Engineer: The target is RelE, the toxin of a toxin-antitoxin addiction module from Pseudomonadota. The site is mostly helical, with a few strand and loop residues, and the binder is a nanobody.

Target sequence: MKRVFKTRHFARWMRKTELTDPLLCAAVIEMAQGLIDAELGGGVIKKRIGLAGRGKRGGARTLVATNKGSRWFFVYGFEKNDRANIADDELEALQGIAKELLNRSGSELDLAVKDATLEEICHDKNR

Starting nanobody: EVQLVESGGGLVQAGGSLRLSCVASGITIDDNWVAWYRQPPGNERDWVATIYGGLLFYADSVKGRFTVSRDNAKNTLYLQMNSLEPEDTATYYCWDMDRNIWGQGTLVTVSS

A model of the two together, with the target as the first chain:
Amino acid sequence: MKRVFKTRHFARWMRKTELTDPLLCAAVIEMAQGLIDAELGGGVIKKRIGLAGRGKRGGARTLVATNKGSRWFFVYGFEKNDRANIADDELEALQGIAKELLNRSGSELDLAVKDATLEEICHDKNR
Amino acid sequence: EVQLVESGGGLVQAGGSLRLSCVASGITIDDNWVAWYRQPPGNERDWVATIYGGLLFYADSVKGRFTVSRDNAKNTLYLQMNSLEPEDTATYYCWDMDRNIWGQGTLVTVSS
């Protein structure tokens, strides 16, 4: 079973953007099929997500902690015109965070959702 | 001016405890993305512990022995270090990750 999350850090950044949860969920489907912009190591991948009205400048870049199967955590985001890339020290920190998130049990993730330090998304099944 | 200042380092016997402080001025330390790192003599800087959107993370080597906390009223990040080992010898730094501001470090030496 695939579970998808936003960290509170990512969510704070996302609120300043035109990203939506449906766009993140579509990106996870693409990433699960191998459509990934870069493998950054340590369970962290980069995925570009297109934003409406952003034609020539491109879209948001997201960093996702994942085992490429059952767990997907959006941990960091930036827009191309705000910075070219994440700093090496920041990436190293995110790789440590990714390792720990990916080692958490389903129960630990449920508790983090309950206390709002993680937000679970992509619950949607056809109804 | 914006700065982070670490303190509380020193010489301690193996098995002992120390509490490090990181006091911010010119900014407010929050729980969004702040961390402790350390640099052992002659080695690269290693991650120790992070507060990330309220979540707490620890490196395997310190898990169960170190605790990160924050005192909002004092604008201070803490690292409580228990059951210290010689391998914990390093200069310890705090880092505000969102602002990319490092402290100057405080030296911890653990003797056997």

Analyst: Nothing here has been measured in an assay; the structures and all effects on binding are a model's predictions. Numbering runs sequentially along each chain, with no antibody scheme, and replacements are always in the binder.

Engineer: The first candidate has D to S at position 31 in CDR1 and Y to M at position 58 in CDR2. D31 forms a salt bridge with target R8, and Y58 grazes target E100. What happens?

Analyst: It underperforms the starting sequence in silico. S31 only brushes target R12, and M58 has no stable contact. Binder L55 and F57 also lose their packing on target L118 and L101 respectively, which may contribute.

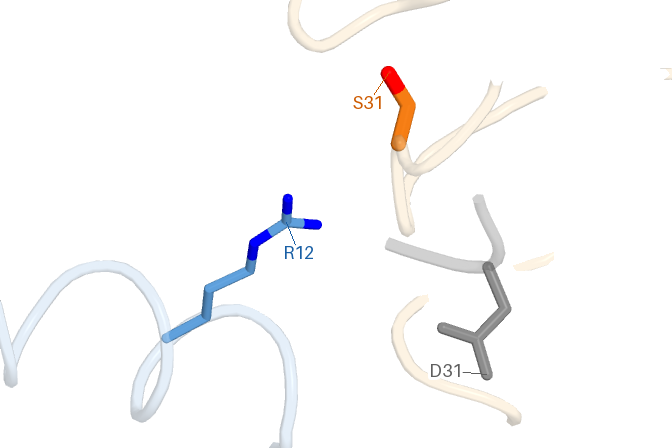
D to S at position 31 near target R12, with the old binder overlaid on the new pose, the old side chain gray, the new one orange and the target blue. Here and below, any dashes link polar atoms that lie close in one sampled model; a bond that most other predictions lack is treated as absent in the text.

Engineer: What about D to E at position 31 with L to M at position 55? D31 pairs with target R8, and L55 rests against target T117 and L118.

Analyst: Computed binding goes up, and this becomes the parent sequence. E31 trades the salt bridge for a backbone hydrogen bond to target R12. M55 keeps both contacts and adds target T7, perhaps through its longer, flexible chain. The framework gains contacts with target D89 and E92, while binder N32 and Y52 lose some packing. Neither replacement can be credited alone.

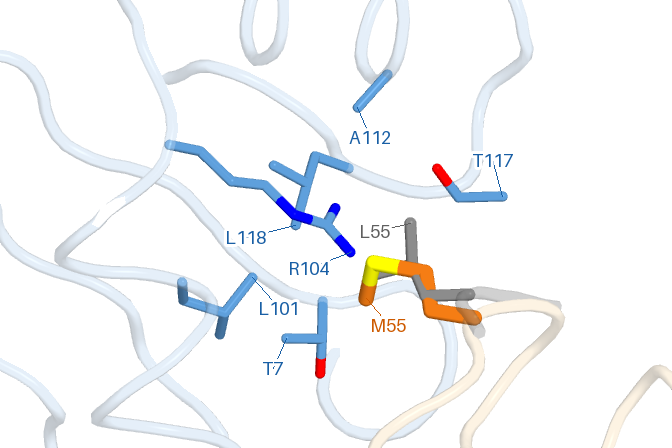
L to M at position 55, with target T7, T117 and L118.

Engineer: Next is W to I at position 33 and G to D at position 53. W33 lies against target H9, Y76, E90, L94 and I97, and the G53 backbone hydrogen-bonds to target R8.

Analyst: Computed binding is about level, so the parent sequence stays. I33 retains only target H9 and Y76. D53 hydrogen-bonds to the backbone of target R8 and H9 and forms a salt bridge with target R12. These polar gains may offset the lost packing.

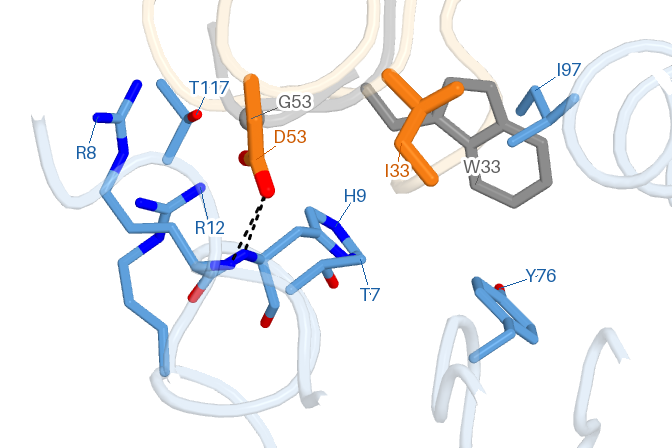
W to I at position 33 and G to D at position 53, with target R8, H9, R12 and Y76.

Engineer: And N to L at position 32 with G to Y at position 54? N32 hydrogen-bonds to target R12, while G54 skims target R8 and T117.

Analyst: That pair is expected to reduce affinity sharply. No reliable bound arrangement emerges, so there are no new contacts to interpret. A ring may crowd the space at position 54, and leucine's side chain cannot hydrogen-bond.

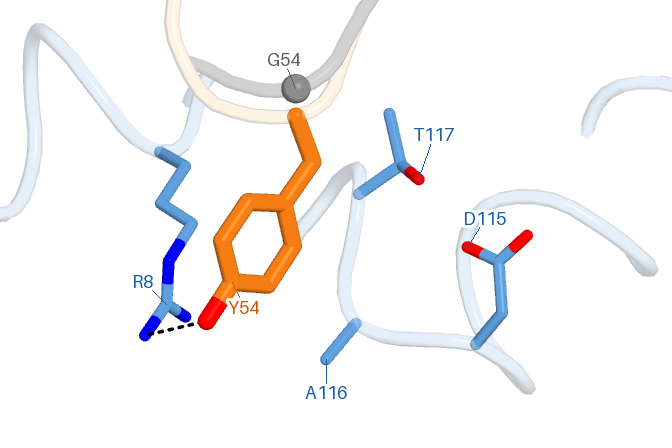
G to Y at position 54, with target R8, D115 and T117.

Engineer: G to D at position 53 returns, now with F to W at position 57. G53 has its backbone bond to target R8, and F57 nestles against target I97, E100 and L101.

Analyst: Computed binding goes far down, and the binder's placement is uncertain. Since D53 is tolerated alongside I33, suspicion falls on the larger ring at position 57, though it isn't isolated.

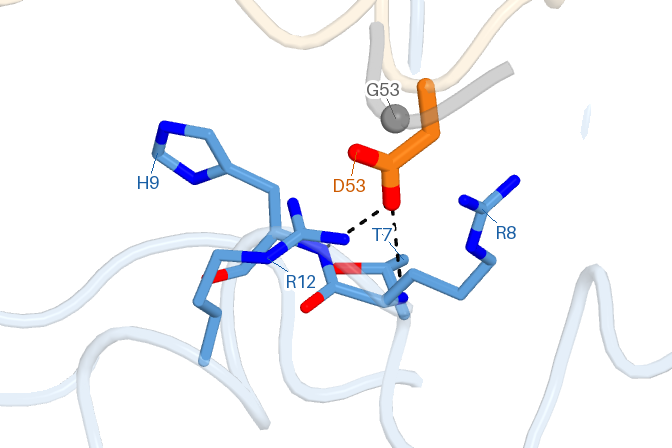
G to D at position 53, with target T7, R8, H9 and R12.

Engineer: How do M to Y at position 55 and L to W at position 56 fare? M55 contacts target T7, T117 and L118, and L56 lightly touches target E100 and R104.

Analyst: The candidate badly underperforms in silico, with no dependable picture of the complex. Adjacent aromatics may be too bulky for this stretch of CDR2.

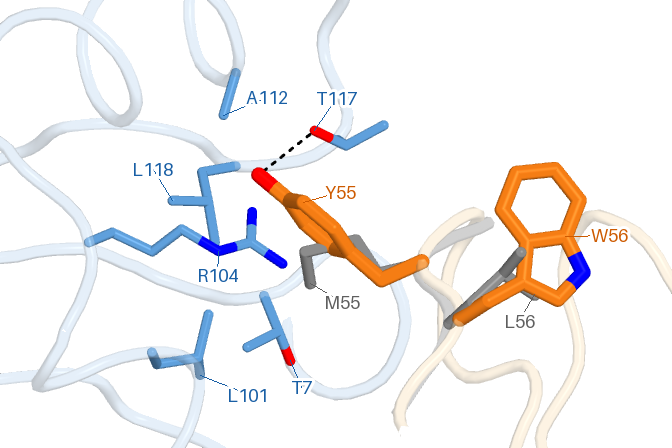
M to Y at position 55 and L to W at position 56, with target T7, R104, T117 and L118.

Engineer: Take G to N at position 53 and G to S at position 54. The first glycine bonds through its backbone to target R8, and the second just reaches target R8 and T117.

Analyst: Together they are expected to reduce affinity greatly. N53 merely grazes target R8 and T117, and S54 only the latter. The backbone bond disappears, as does binder M55's packing on target L118. Glycine permits unusual backbone angles, so losing both at once may reshape the turn.

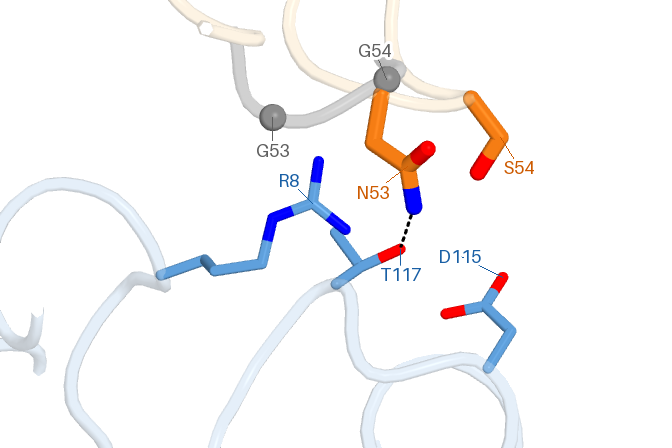
G to N at position 53 and G to S at position 54 near target R8, D115 and T117, with the old binder overlaid on the new pose.

Engineer: What of I to L at position 29 and Y to L at position 52? I29 has no lasting target contact. Y52 fits against target T7, H9, V75 and I97, hydrogen-bonding to T7 and the V75 backbone.

Analyst: It roughly matches the parent sequence in silico and isn't carried forward. L29 stays off the target, and L52 keeps only target H9. The contacts don't explain why so much loss is tolerated.

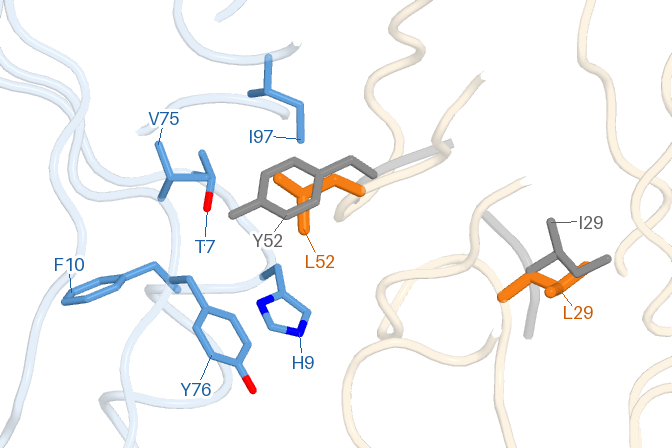
Y to L at position 52 and I to L at position 29, with target T7, H9, V75 and I97.

Engineer: Then Y to N at position 52, with D to L at position 98 in CDR3. Y52 has those same contacts, and D98 touches and hydrogen-bonds to target H9.

Analyst: Computed binding goes down steeply, without a trustworthy bound structure. Asparagine may lack the hydrophobic bulk that leucine preserves at position 52, and L98 removes a polar partner for the target's histidine.

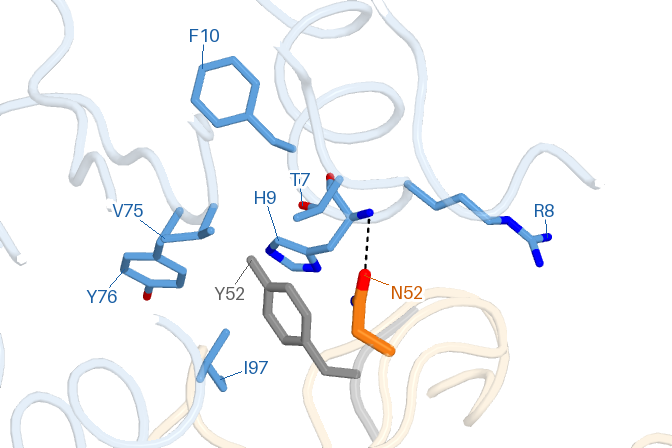
Y to N at position 52, with target T7, H9, V75 and I97.

Engineer: Suppose Y to S at position 52 comes with G to D at position 53. That changes the ring beside target T7, H9, V75 and I97, and the glycine bonded to target R8.

Analyst: It underperforms in silico by a wide margin. S52 scarcely reaches target H9, although D53 again forms a salt bridge with target R12. That bridge apparently cannot make up for a small polar residue in a largely nonpolar spot.

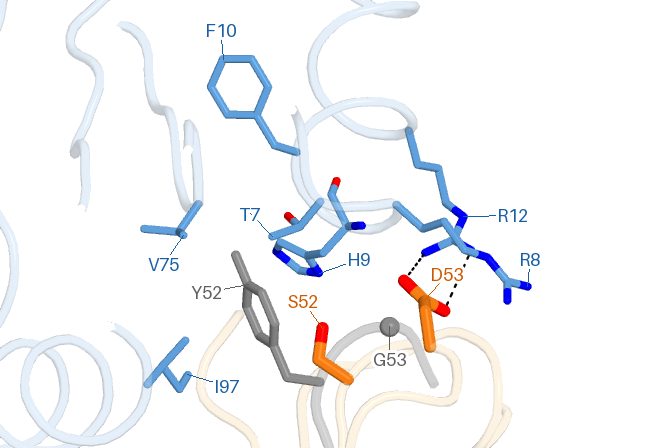
Y to S at position 52 and G to D at position 53, with target R8, H9, R12 and V75.

Engineer: What follows from F to E at position 57 and Y to F at position 58? F57 covers target I97, E100 and L101, and the Y58 backbone hydrogen-bonds to target E100.

Analyst: They are expected to reduce affinity substantially. E57 leaves that patch for target G96 and sits near the negative charge of target E100, while F58 has no persistent contact. Lost hydrophobic packing and charge repulsion are plausible causes.

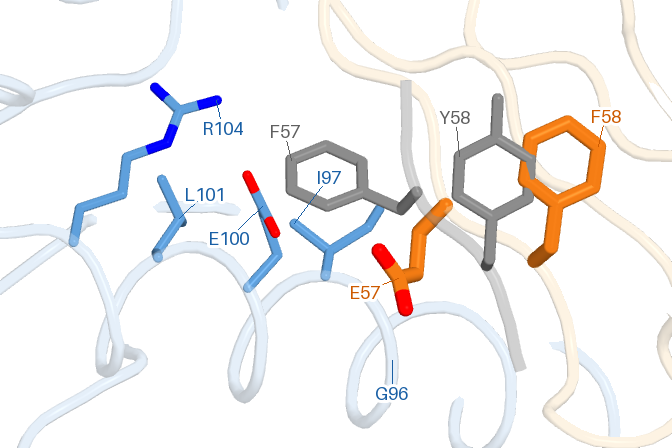
F to E at position 57 and Y to F at position 58, with target G96, I97, E100 and L101.

Engineer: And G to F at position 54 with Y to W at position 58? G54 brushes target R8 and T117, and Y58 has that backbone bond to target E100.

Analyst: Computed binding goes down a long way, and the complex is poorly defined. A ring at position 54 is again suspect, but the larger W58 could also be responsible.

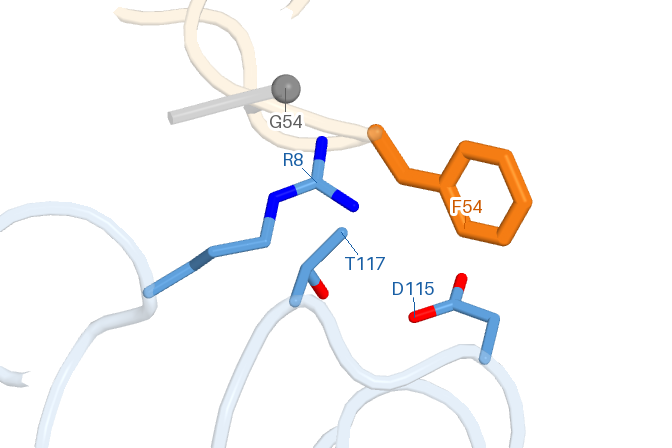
G to F at position 54 near target R8, D115 and T117, with the candidate overlaid on the parent sequence's pose.

Engineer: Consider W to Y at position 33 and Y to F at position 58. W33 spans target H9, Y76, E90, L94 and I97, and Y58 bonds to target E100.

Analyst: This candidate strongly underperforms in silico. Y33 loses target Y76 and E90, and F58 only skims target E100. The missing hydrogen bond came from the backbone, so Y58's hydroxyl may help indirectly by positioning the chain, though the replacements can't be separated.

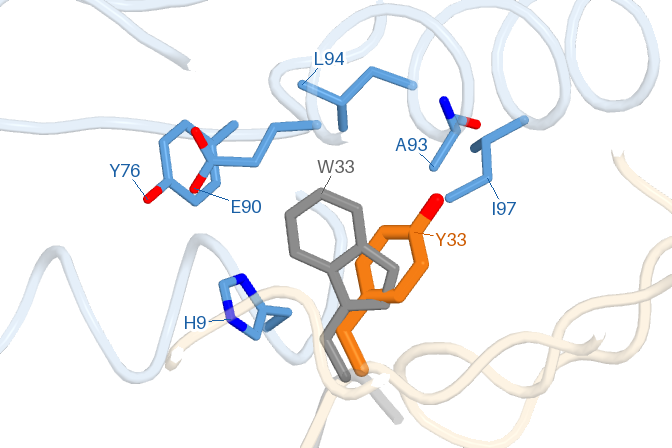
W to Y at position 33, with target H9, Y76, E90 and L94.

Engineer: How about F to Q at position 57 and D to K at position 98? F57 meets target I97, E100 and L101, and D98 bonds to target H9.

Analyst: A large reduction in affinity is expected, and no convincing placement is found. Glutamine probably suits the hydrophobic patch poorly, and lysine reverses the charge beside the target's histidine.

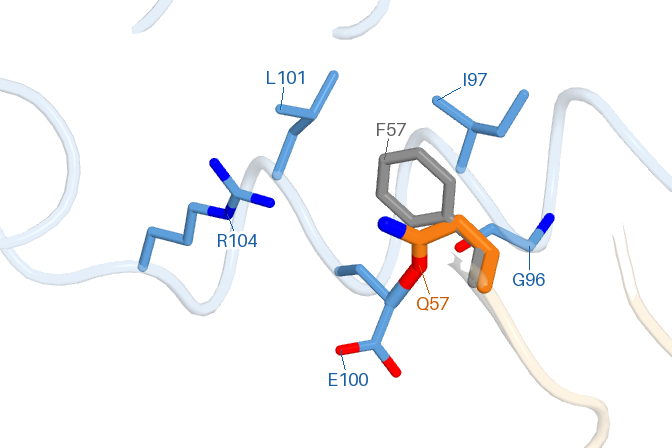
F to Q at position 57, with target I97, E100 and L101.

Engineer: Next come D to F at position 30 and M to T at position 55. D30 has no consistent target contact, while M55 reaches target T7, T117 and L118.

Analyst: Computed binding goes down markedly. F30 finds no partner either, and T55 makes only glancing contact with target R104 and T117. Threonine may be too short and polar to fill methionine's place.

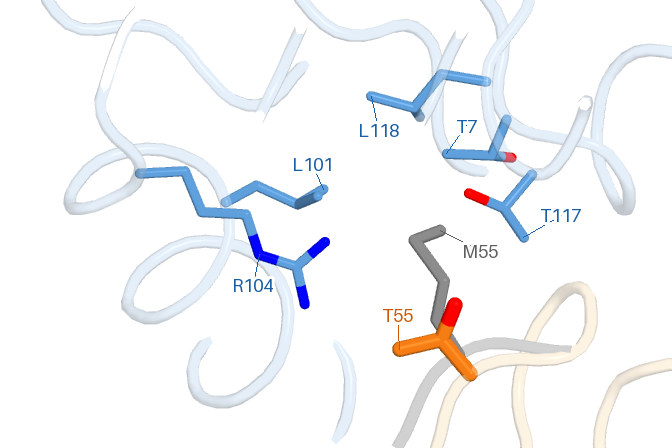
M to T at position 55, with target T7, R104, T117 and L118.

Engineer: What about G to S at position 54 with W to S at position 95 in CDR3? G54 grazes target R8 and T117, and W95 leans on target D89.

Analyst: It far outperforms the parent sequence in silico and takes its place. S54 now packs against and hydrogen-bonds to target R8, while S95 has no stable contact. Binder N32 regains packing on target H9 and R12, and binder Y52 on target L94. Serine may work here because G53 is intact, or removing the tryptophan may let the binder settle better. Either or both could matter.

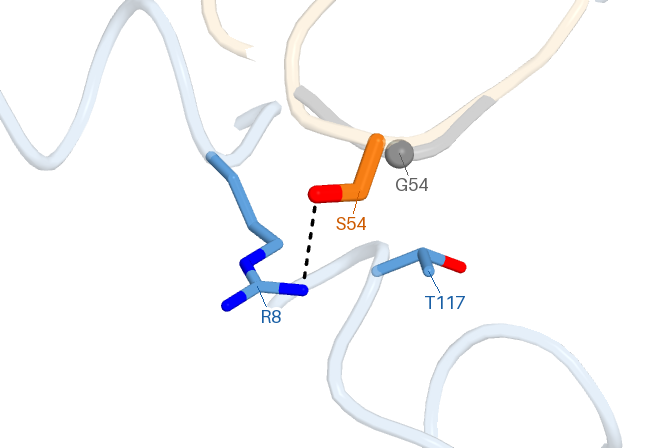
G to S at position 54, with target R8 and T117.

Engineer: On that parent sequence, take N to Q at position 32 and W to F at position 33. N32 sits against target H9 and R12, and W33 against target H9, Y76, E90 and L94.

Analyst: The pair is expected to reduce affinity considerably. Q32 loses steady contact, and F33 exchanges target E90 for A93 and I97. Binder D30 also loses its salt bridge to target R12, though binder E31 gains one. The longer amide and smaller ring may disturb how CDR1 fits.

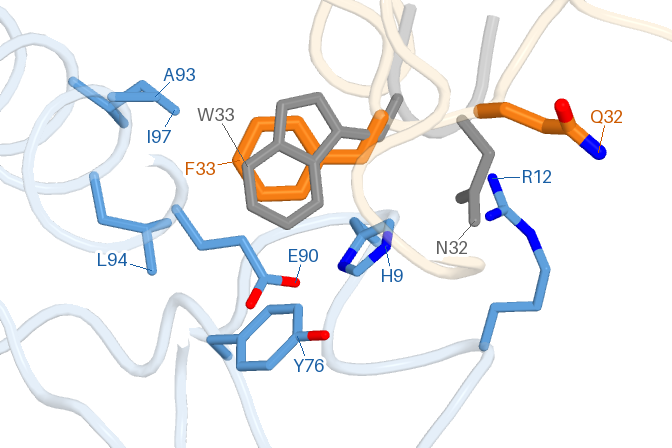
N to Q at position 32 and W to F at position 33, with target H9, R12, Y76 and L94.

Engineer: Which design is best overall?

Analyst: The one carrying D to E at position 31, G to S at position 54, L to M at position 55 and W to S at position 95. It greatly outperforms the start in silico, and its interface is predicted with confidence.

Final sequence: EVQLVESGGGLVQAGGSLRLSCVASGITIDENWVAWYRQPPGNERDWVATIYGSMLFYADSVKGRFTVSRDNAKNTLYLQMNSLEPEDTATYYCSDMDRNIWGQGTLVTVSS

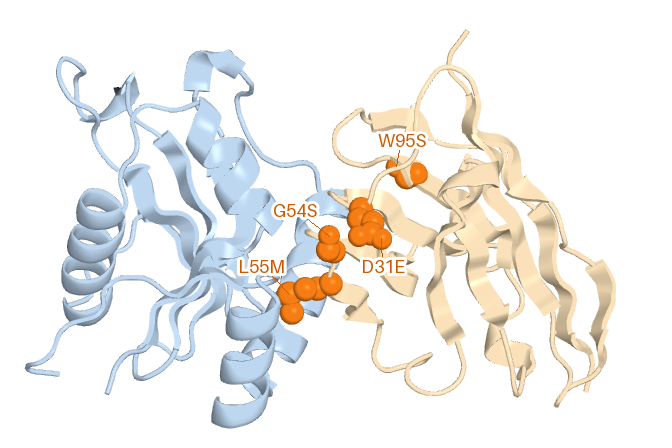
The whole final complex, with the target pale blue, the binder pale orange and side chains that differ from the start as orange spheres.

Engineer: So what does this target want from a binder?

Analyst: The predictions favor a hydrophobic center: binder W33 and Y52 around target H9 and L94, binder F57 on target I97 and L101, and a flexible nonpolar side chain at position 55 against target T117 and L118. Aliphatic residues at positions 33 and 52 only break even in the pairs tried.

Around that center they favor polar partners: binder S54, beside a retained G53, for target R8; binder D30 and N32 for target R12; and binder D98 for target H9. Framework R45, D60 and K63 complement target D89, K99 and E100 respectively, and position 95 needs no large ring.

They disfavor aromatics at positions 54 to 56, small polar residues at 52 or 55, and the replacements tried for binder N32, F57, Y58 and D98. Every candidate pairs two replacements, so each single-position preference remains an inference.